Scientist: What surface does the binder cover on this target, a cytochrome c from Hydrocarboniphaga?

Colleague: A mostly helical face, where acidic side chains lie among nonpolar ones. The structures and outcomes we discuss all come from a prediction model, so real binding may differ.

Scientist: The target sequence is: MRSVWKWSVWLSLIVSSVSPALAVELEGFDKDVMQAMDDAFKDLEPVIGARNTEAAISDVQVLLEGYQWTGDYFKARTDTPDAVQWNAEGHALLESVLASLNRQDFEKAAESARATAKNCKACHEVYKKSLSR

The starting minibinder, our first lead, is: SERAEKIFEEILEQAGISKERVRSQYGLLLAIFAYKLRKSGGDIKVAAREMVKMLYRKYPDVPRIKSVDEIAEAVERKYSQ

Computed backbone of the complex, before any changes:
């Protein structure tokens, strides 16, 4: 077999640009903290809907503490600037949930909680393999 | 709550985890325990078991002198009276 004049297309196309986030190892990330945040988050909207201020504040406290930890984690890295931004946005939304709960504004609390859910999903879609969703 | 914090501190002591070790995450870990206690309907043994499992995973360098069940039972016995 003679294919000497076709060897010029011998390009090893290593397309490694497909998923940089999939190649990112989140070493030292605490999956138990993420699970606790996910559990509190799934509980949050139902307890707001039930107008249970005490349970809702408890859920928000887990989430605020968790967002602070995850924010510190991602800020210590150099390869996750999108996660740092999402974390800062989500933390501000959770502060709004807490403020609304403290004034018993359950409609605004639920609105802010739904916005936080969208923020959490955006980060998970990029890092879901590393976050062990 | 003040009671949840006392129980959480006993869990740390029983697990051999100093308060200095968790200092920067104390609020986080306490909030998680208080959540677990609420979700268990106040079942100290269930909540403590789940918390000890988490703590042993989080601090793998801490010697596991007491088992998860030993700690949960000791904490329940102390705070159920």
């Amino acid at each position: 077999m003679r294919s000497v004049w076709k060897w010029s297309v011998w390009l090893s196309l290593i397309v490694s640009s497909v998923s940089p986030a999939l190649a990112v190892e989140l070493e030292g990330f605490d999956k138990d903290v993420m699970q606790a945040m996910d559990d509190a988050f799934k509980d949050l909207e139902p307890v707001i809907g039930a107008r249970n201020t005490e349970a809702a504040i408890s859920d928000v406290q887990v989430l605020l503490e968790g967002y602070q930890w995850t924010g510190d984690y991602f800020k210590a890295r150099t390869d996750t600037p999108d996660a740092v931004q999402w974390n800062a946005e989500g933390h501000a939304l959770l502060e709004s949930v807490l403020a609304s709960l403290n004034r018993q504004d359950f409609e605004k609390a639920a609105e802010s909680a739904r916005a936080t859910a969208k923020n959490c999903k955006a980060c998970h879609e990029v890092y879901k393999k590393s976050l062990s969703r | 709550s003040e009671r949840a914090e006392k129980i959480f501190e006993e869990i740390l002591e029983q697990a051999g985890i100093s308060k200095e070790r968790v200092r920067s995450q104390y609020g986080l870990l306490l909030a998680i325990f208080a959540y677990k206690l609420r979700k268990s309907g106040g079942d100290i043994k269930v909540a403590a078991r789940e918390m000890v499992k988490m703590l042993y995973r989080k601090y793998p360098d801490v010697p596991r002198i007491k088992s998860v069940d030993e700690i949960a039972e000791a904490v329940e016995r102390k705070y159920s009276q």

The first step is Ile32 to Glu in the binder's second helix, where isoleucine rests against target Ala36. Is that predicted to weaken or strengthen the association?

Colleague: It weakens it greatly in the prediction, and the binder has no reliable placement. Alanine offers a carboxylate no partner, so burying that charge is probably costly. Ile32 stays.

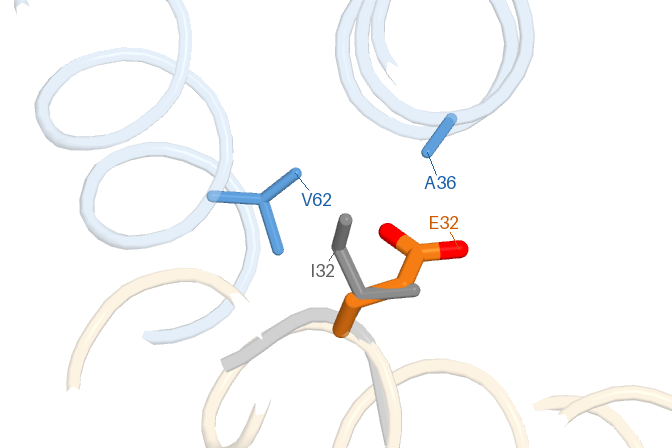
Ile32 to Glu overlaid on the earlier pose near target Ala36 and Val62, with the old side chain gray, the new one orange and target residues blue. Throughout, dashed lines are the polar contacts of just the one model drawn; some don't hold up in repeat predictions, and the text doesn't count them.

Scientist: Binder Leu28, on the same helix, lies against target Val33, Glu65 and Trp69. Can Leu28 to Glu be regarded as beneficial?

Colleague: No, it is predicted to be detrimental. Glutamate still reaches Val33 and Glu65 but loses Trp69, and binder Tyr35 loses target Ala40. A charged group likely suits this largely nonpolar patch poorly, so the lead is unchanged.

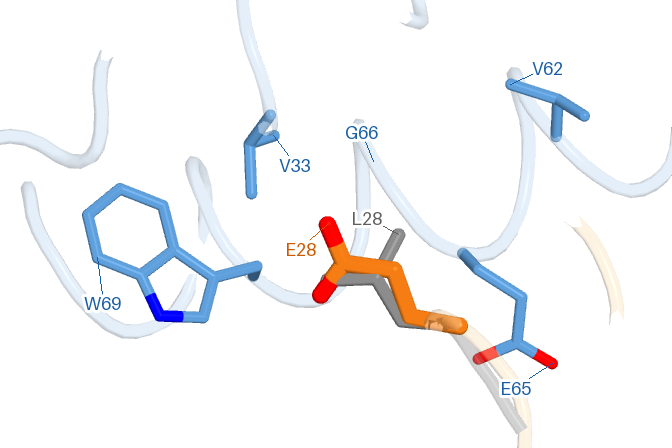
Leu28 to Glu beside target Val33, Val62, Glu65, Gly66 and Trp69.

Scientist: Glu76, in the binder's fourth helix, has no steady contact with the target. If Glu76 to Tyr were the only difference, would binding remain the same?

Colleague: No, it is expected to increase, and this variant becomes the current lead. Tyrosine makes no lasting contact either, so the interface doesn't explain the gain. Removing a negative charge might help against an acidic target, but that is conjecture.

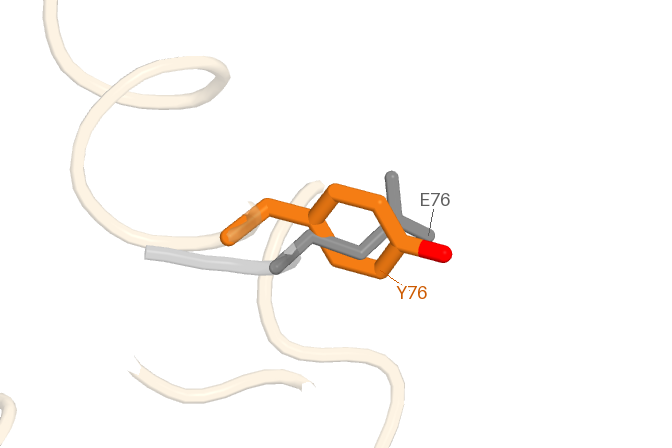
Glu76 to Tyr, with no target residue near enough to draw.

Scientist: Met54, in the binder's third helix, leans on target Asp32. Is it fair to say Met54 to Asn outperforms the current lead?

Colleague: No, it is predicted to underperform badly, with no dependable pose. Asparagine is shorter and more polar, and probably cannot supply methionine's packing, whether against the target or within the binder. We keep Met54.

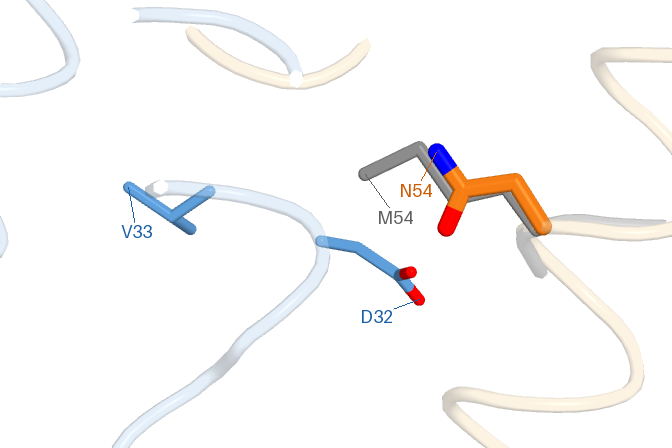
Met54 to Asn near target Asp32 and Val33.

Scientist: Back on the second helix, binder Gly27 only grazes target Glu65. Does Gly27 to Lys weaken or strengthen the association?

Colleague: Neither, by the prediction. Lysine settles against Glu65 but forms no salt bridge. The position seems to have room for a side chain without rewarding this one, and the lead retains glycine.

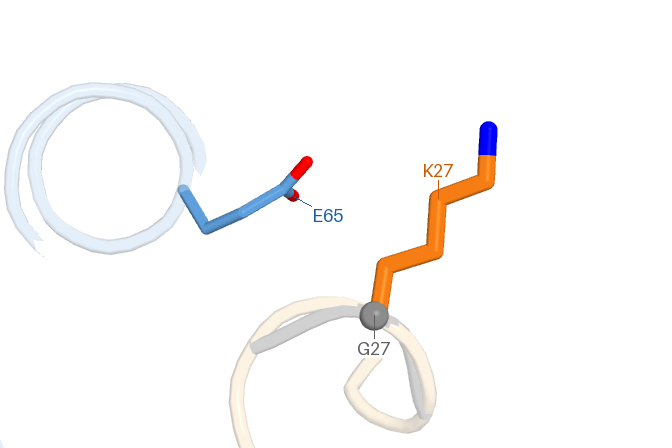
Gly27 to Lys beside target Glu65.

Scientist: Arg57, on the binder's third helix, forms a salt bridge with target Asp32. Would Arg57 to Gln be beneficial?

Colleague: No, it is computed to be highly detrimental, leaving the binder's position uncertain. Glutamine can donate hydrogen bonds but lacks arginine's charge and reach, which suggests the pairing with Asp32 anchors this helix. Arg57 remains.

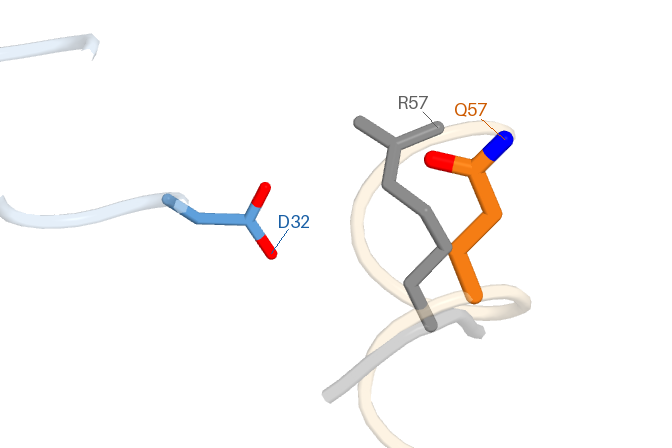
Arg57 to Gln near target Asp32.

Scientist: Binder Leu28 contacts target Val33, Glu65 and Trp69, and in the current lead also has a backbone hydrogen bond with Glu65. With Leu28 to Lys as the only change, would binding stay the same?

Colleague: No, predicted binding drops steeply and no convincing pose emerges, so leucine stays. A positive charge might seem attractive near Glu65, but both charge signs fare worse here. The site apparently wants nonpolar packing.

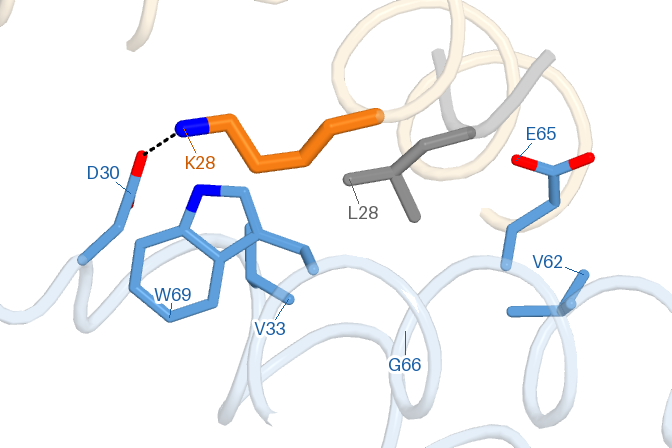
Leu28 to Lys near target Asp30, Val33, Val62, Glu65, Gly66 and Trp69.

Scientist: Binder Lys39, farther along the second helix, makes a salt bridge with target Asp43. Does Lys39 to His outperform the current lead?

Colleague: It underperforms in the prediction and is set aside. Histidine touches Asp43 and hydrogen-bonds to it, but is mostly uncharged at neutral pH. That bond probably falls short of replacing the charge pair.

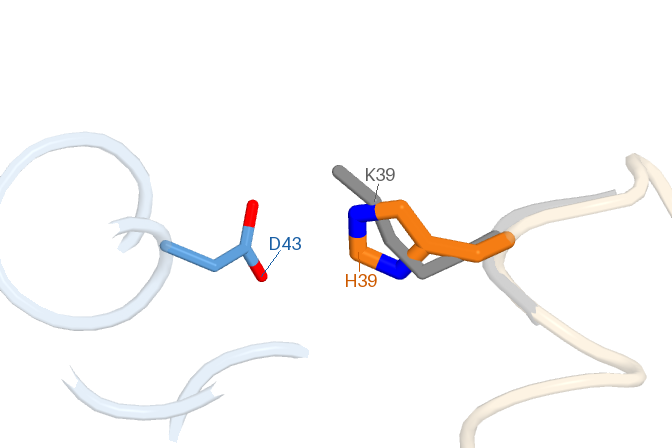
Lys39 to His beside target Asp43.

Scientist: Binder Tyr35, also on that helix, sits against target Asp39, Ala40 and Val62, and hydrogen-bonds to the Asp39 backbone. Does Tyr35 to Phe weaken or strengthen the association?

Colleague: It strengthens the modelled association, so Phe35 joins Tyr76 in the current lead. The ring keeps the same neighbours while the hydrogen bond disappears. Perhaps that bond never repays the cost of pulling the hydroxyl away from water.

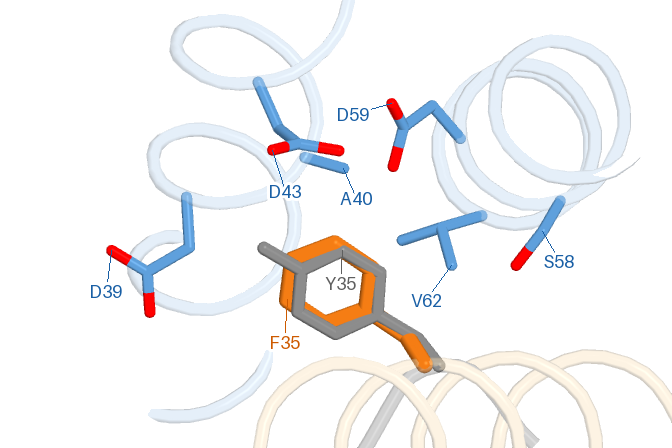
Tyr35 to Phe among target Asp39, Ala40, Asp43, Ser58, Asp59 and Val62.

Scientist: Binder Lys39 both lies against target Asp43 and pairs with its charge. Can Lys39 to Leu be considered beneficial?

Colleague: No, the prediction is unfavorable. Leucine finds no stable contact, and binder Ala31 loses touch with target Gln61. As with histidine, the missing positive charge is the likely cause, so we retain lysine.

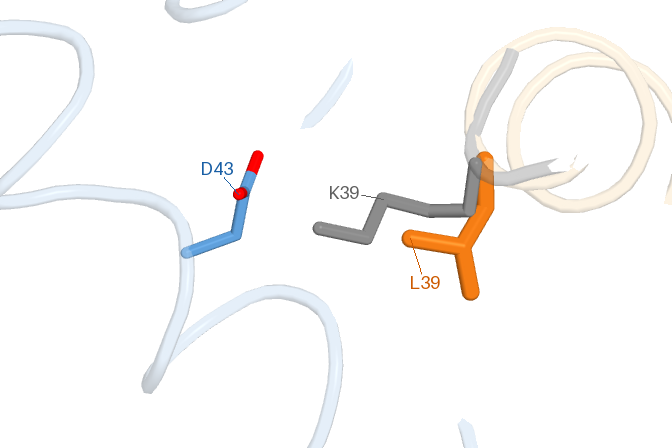
Lys39 to Leu near target Asp43.

Scientist: Binder Phe35 now covers target Asp39, Ala40 and Val62. If Phe35 to Ser were the sole difference, would binding hold steady?

Colleague: No, it is expected to fall sharply. Serine merely brushes target Gln35 and Asp39, and the binder shifts. Binder Ile32 trades target Ala36 for Asp32, and binder Arg38 loses its salt bridge to target Asp43. The ring's bulk seems to seat the helix, and Phe35 stays.

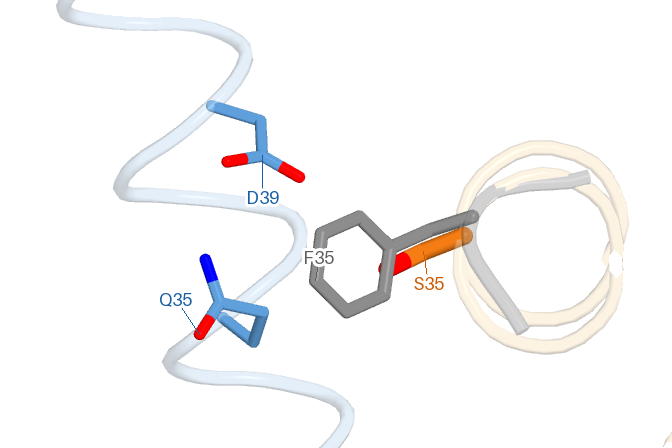
Phe35 to Ser near target Gln35 and Asp39, with the previous binder overlaid on the variant's pose.

Scientist: Consider Ile32 to Val, where the binder's isoleucine meets target Ala36. Would you say that variant outperforms the current lead?

Colleague: No, it is predicted to trail far behind. Valine still touches Ala36, so the contacts alone don't account for the drop. It has one carbon fewer and may leave a gap in a tight fit. Isoleucine stays, apparently needed for size as well as nonpolar character.

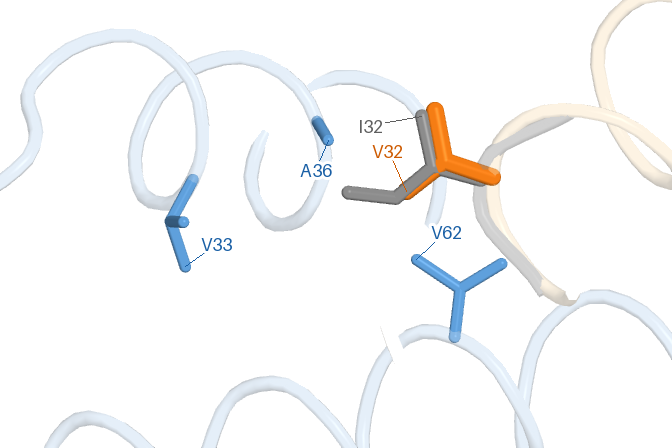
Ile32 to Val near target Val33, Ala36 and Val62.

Scientist: Gln25, early in the binder's second helix, rests on target Trp69. Does Gln25 to Leu weaken or strengthen the association?

Colleague: It is predicted to strengthen it, and Leu25 enters the current lead. Leucine contacts target Phe29 in place of Trp69. Covering that aromatic ring with a nonpolar side chain plausibly extends the hydrophobic interface.

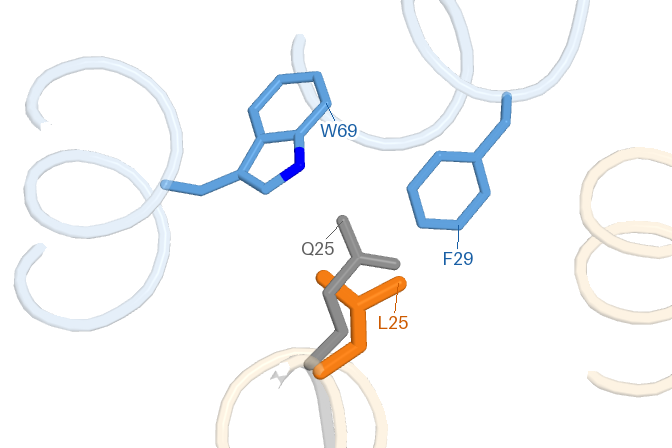
Gln25 to Leu with target Phe29 and Trp69.

Scientist: With binder Leu25 against target Phe29, would Leu25 to Glu benefit engagement?

Colleague: No, it is detrimental in the model. Glutamate lies against target Trp69 and hydrogen-bonds to it, while binder Lys58 gains a salt bridge to target Asp30. However, binder Leu29 and Met54 lose Phe29, and binder Arg57 loses target Gly28. The polar gains seem not to offset the lost packing, so Leu25 is kept.

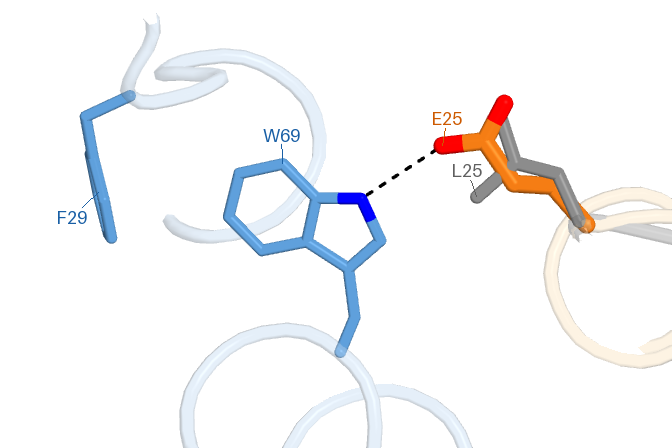
Leu25 to Glu with target Phe29 and Trp69.

Scientist: Binder Arg38, on the second helix, forms salt bridges with target Asp43 and Asp59, touches Ala55 and hydrogen-bonds to its backbone. Would binding be unchanged with just Arg38 to Leu?

Colleague: No, it decreases greatly in the prediction. Leucine holds no steady contact and the pose moves, with binder Leu25 leaving target Phe29 for Glu65 and Trp69. Arginine's long, charged side chain probably fixes the binder's alignment, and it remains in the lead.

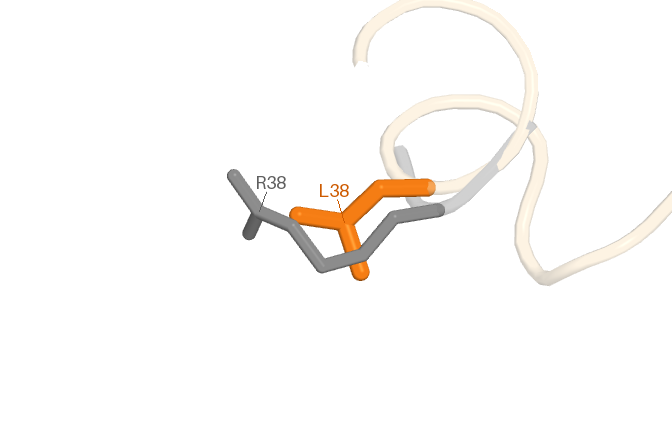
Arg38 to Leu, with the previous binder overlaid on the variant's pose and no target residue near enough to draw.

Scientist: Binder Leu28 still lies against target Val33, Glu65 and Trp69, with its backbone bond to Glu65. Does Leu28 to His outperform the current lead?

Colleague: No, its predicted binding is much poorer, so leucine stays. Histidine keeps Val33 and Glu65, including the backbone bond, but loses Trp69. Binder Leu25 moves to Trp69, and both it and binder Leu29 leave target Phe29. Like glutamate and lysine, histidine is probably too polar for this patch.

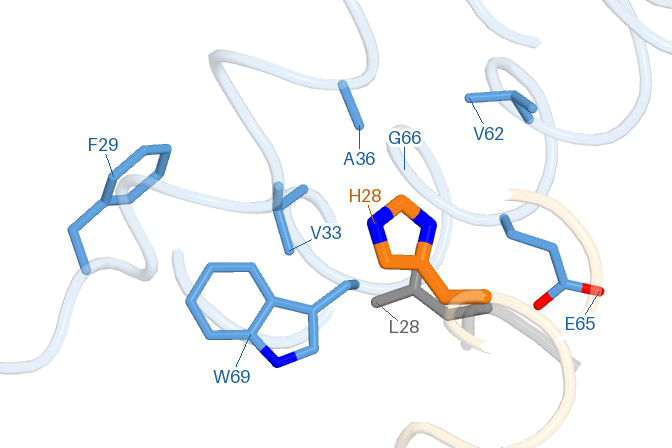
Leu28 to His among target Phe29, Val33, Ala36, Val62, Glu65, Gly66 and Trp69.

Scientist: Which design comes out best overall?

Colleague: The one carrying the mutations Gln25 to Leu, Tyr35 to Phe and Glu76 to Tyr. It is predicted to bind far better than the start, with a confidently modelled interface.

Its sequence is: SERAEKIFEEILEQAGISKERVRSLYGLLLAIFAFKLRKSGGDIKVAAREMVKMLYRKYPDVPRIKSVDEIAEAVYRKYSQ

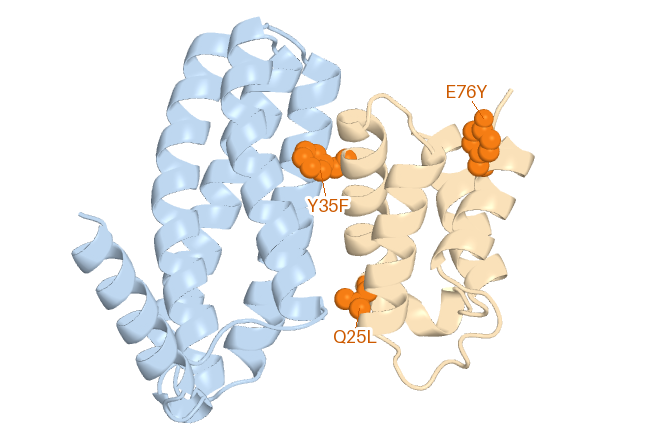
The final complex, with the target pale blue, the binder pale orange and side chains that differ from the start as orange spheres.

Scientist: So what does this target want from a binder?

Colleague: The predictions favor a closely fitted nonpolar stripe along the binder's second helix: Leu25 on target Phe29, Leu28 on Val33 and Trp69, Ile32 on Ala36, and Phe35 over Asp39, Ala40 and Val62. Binder Met54 adds packing against target Phe29 and Asp32.

Around that stripe, they favor long, positively charged side chains: binder Arg38 facing target Asp43 and Asp59, Lys39 facing Asp43, and Arg57 facing Asp32. Tyr76 is favored too, though it lies away from the interface.

They argue against putting polar or charged groups in the stripe, shrinking binder Ile32, Phe35 or Met54, and neutralizing those basic residues. A hydrogen bond, in these models, is no sure substitute for good packing or a salt bridge.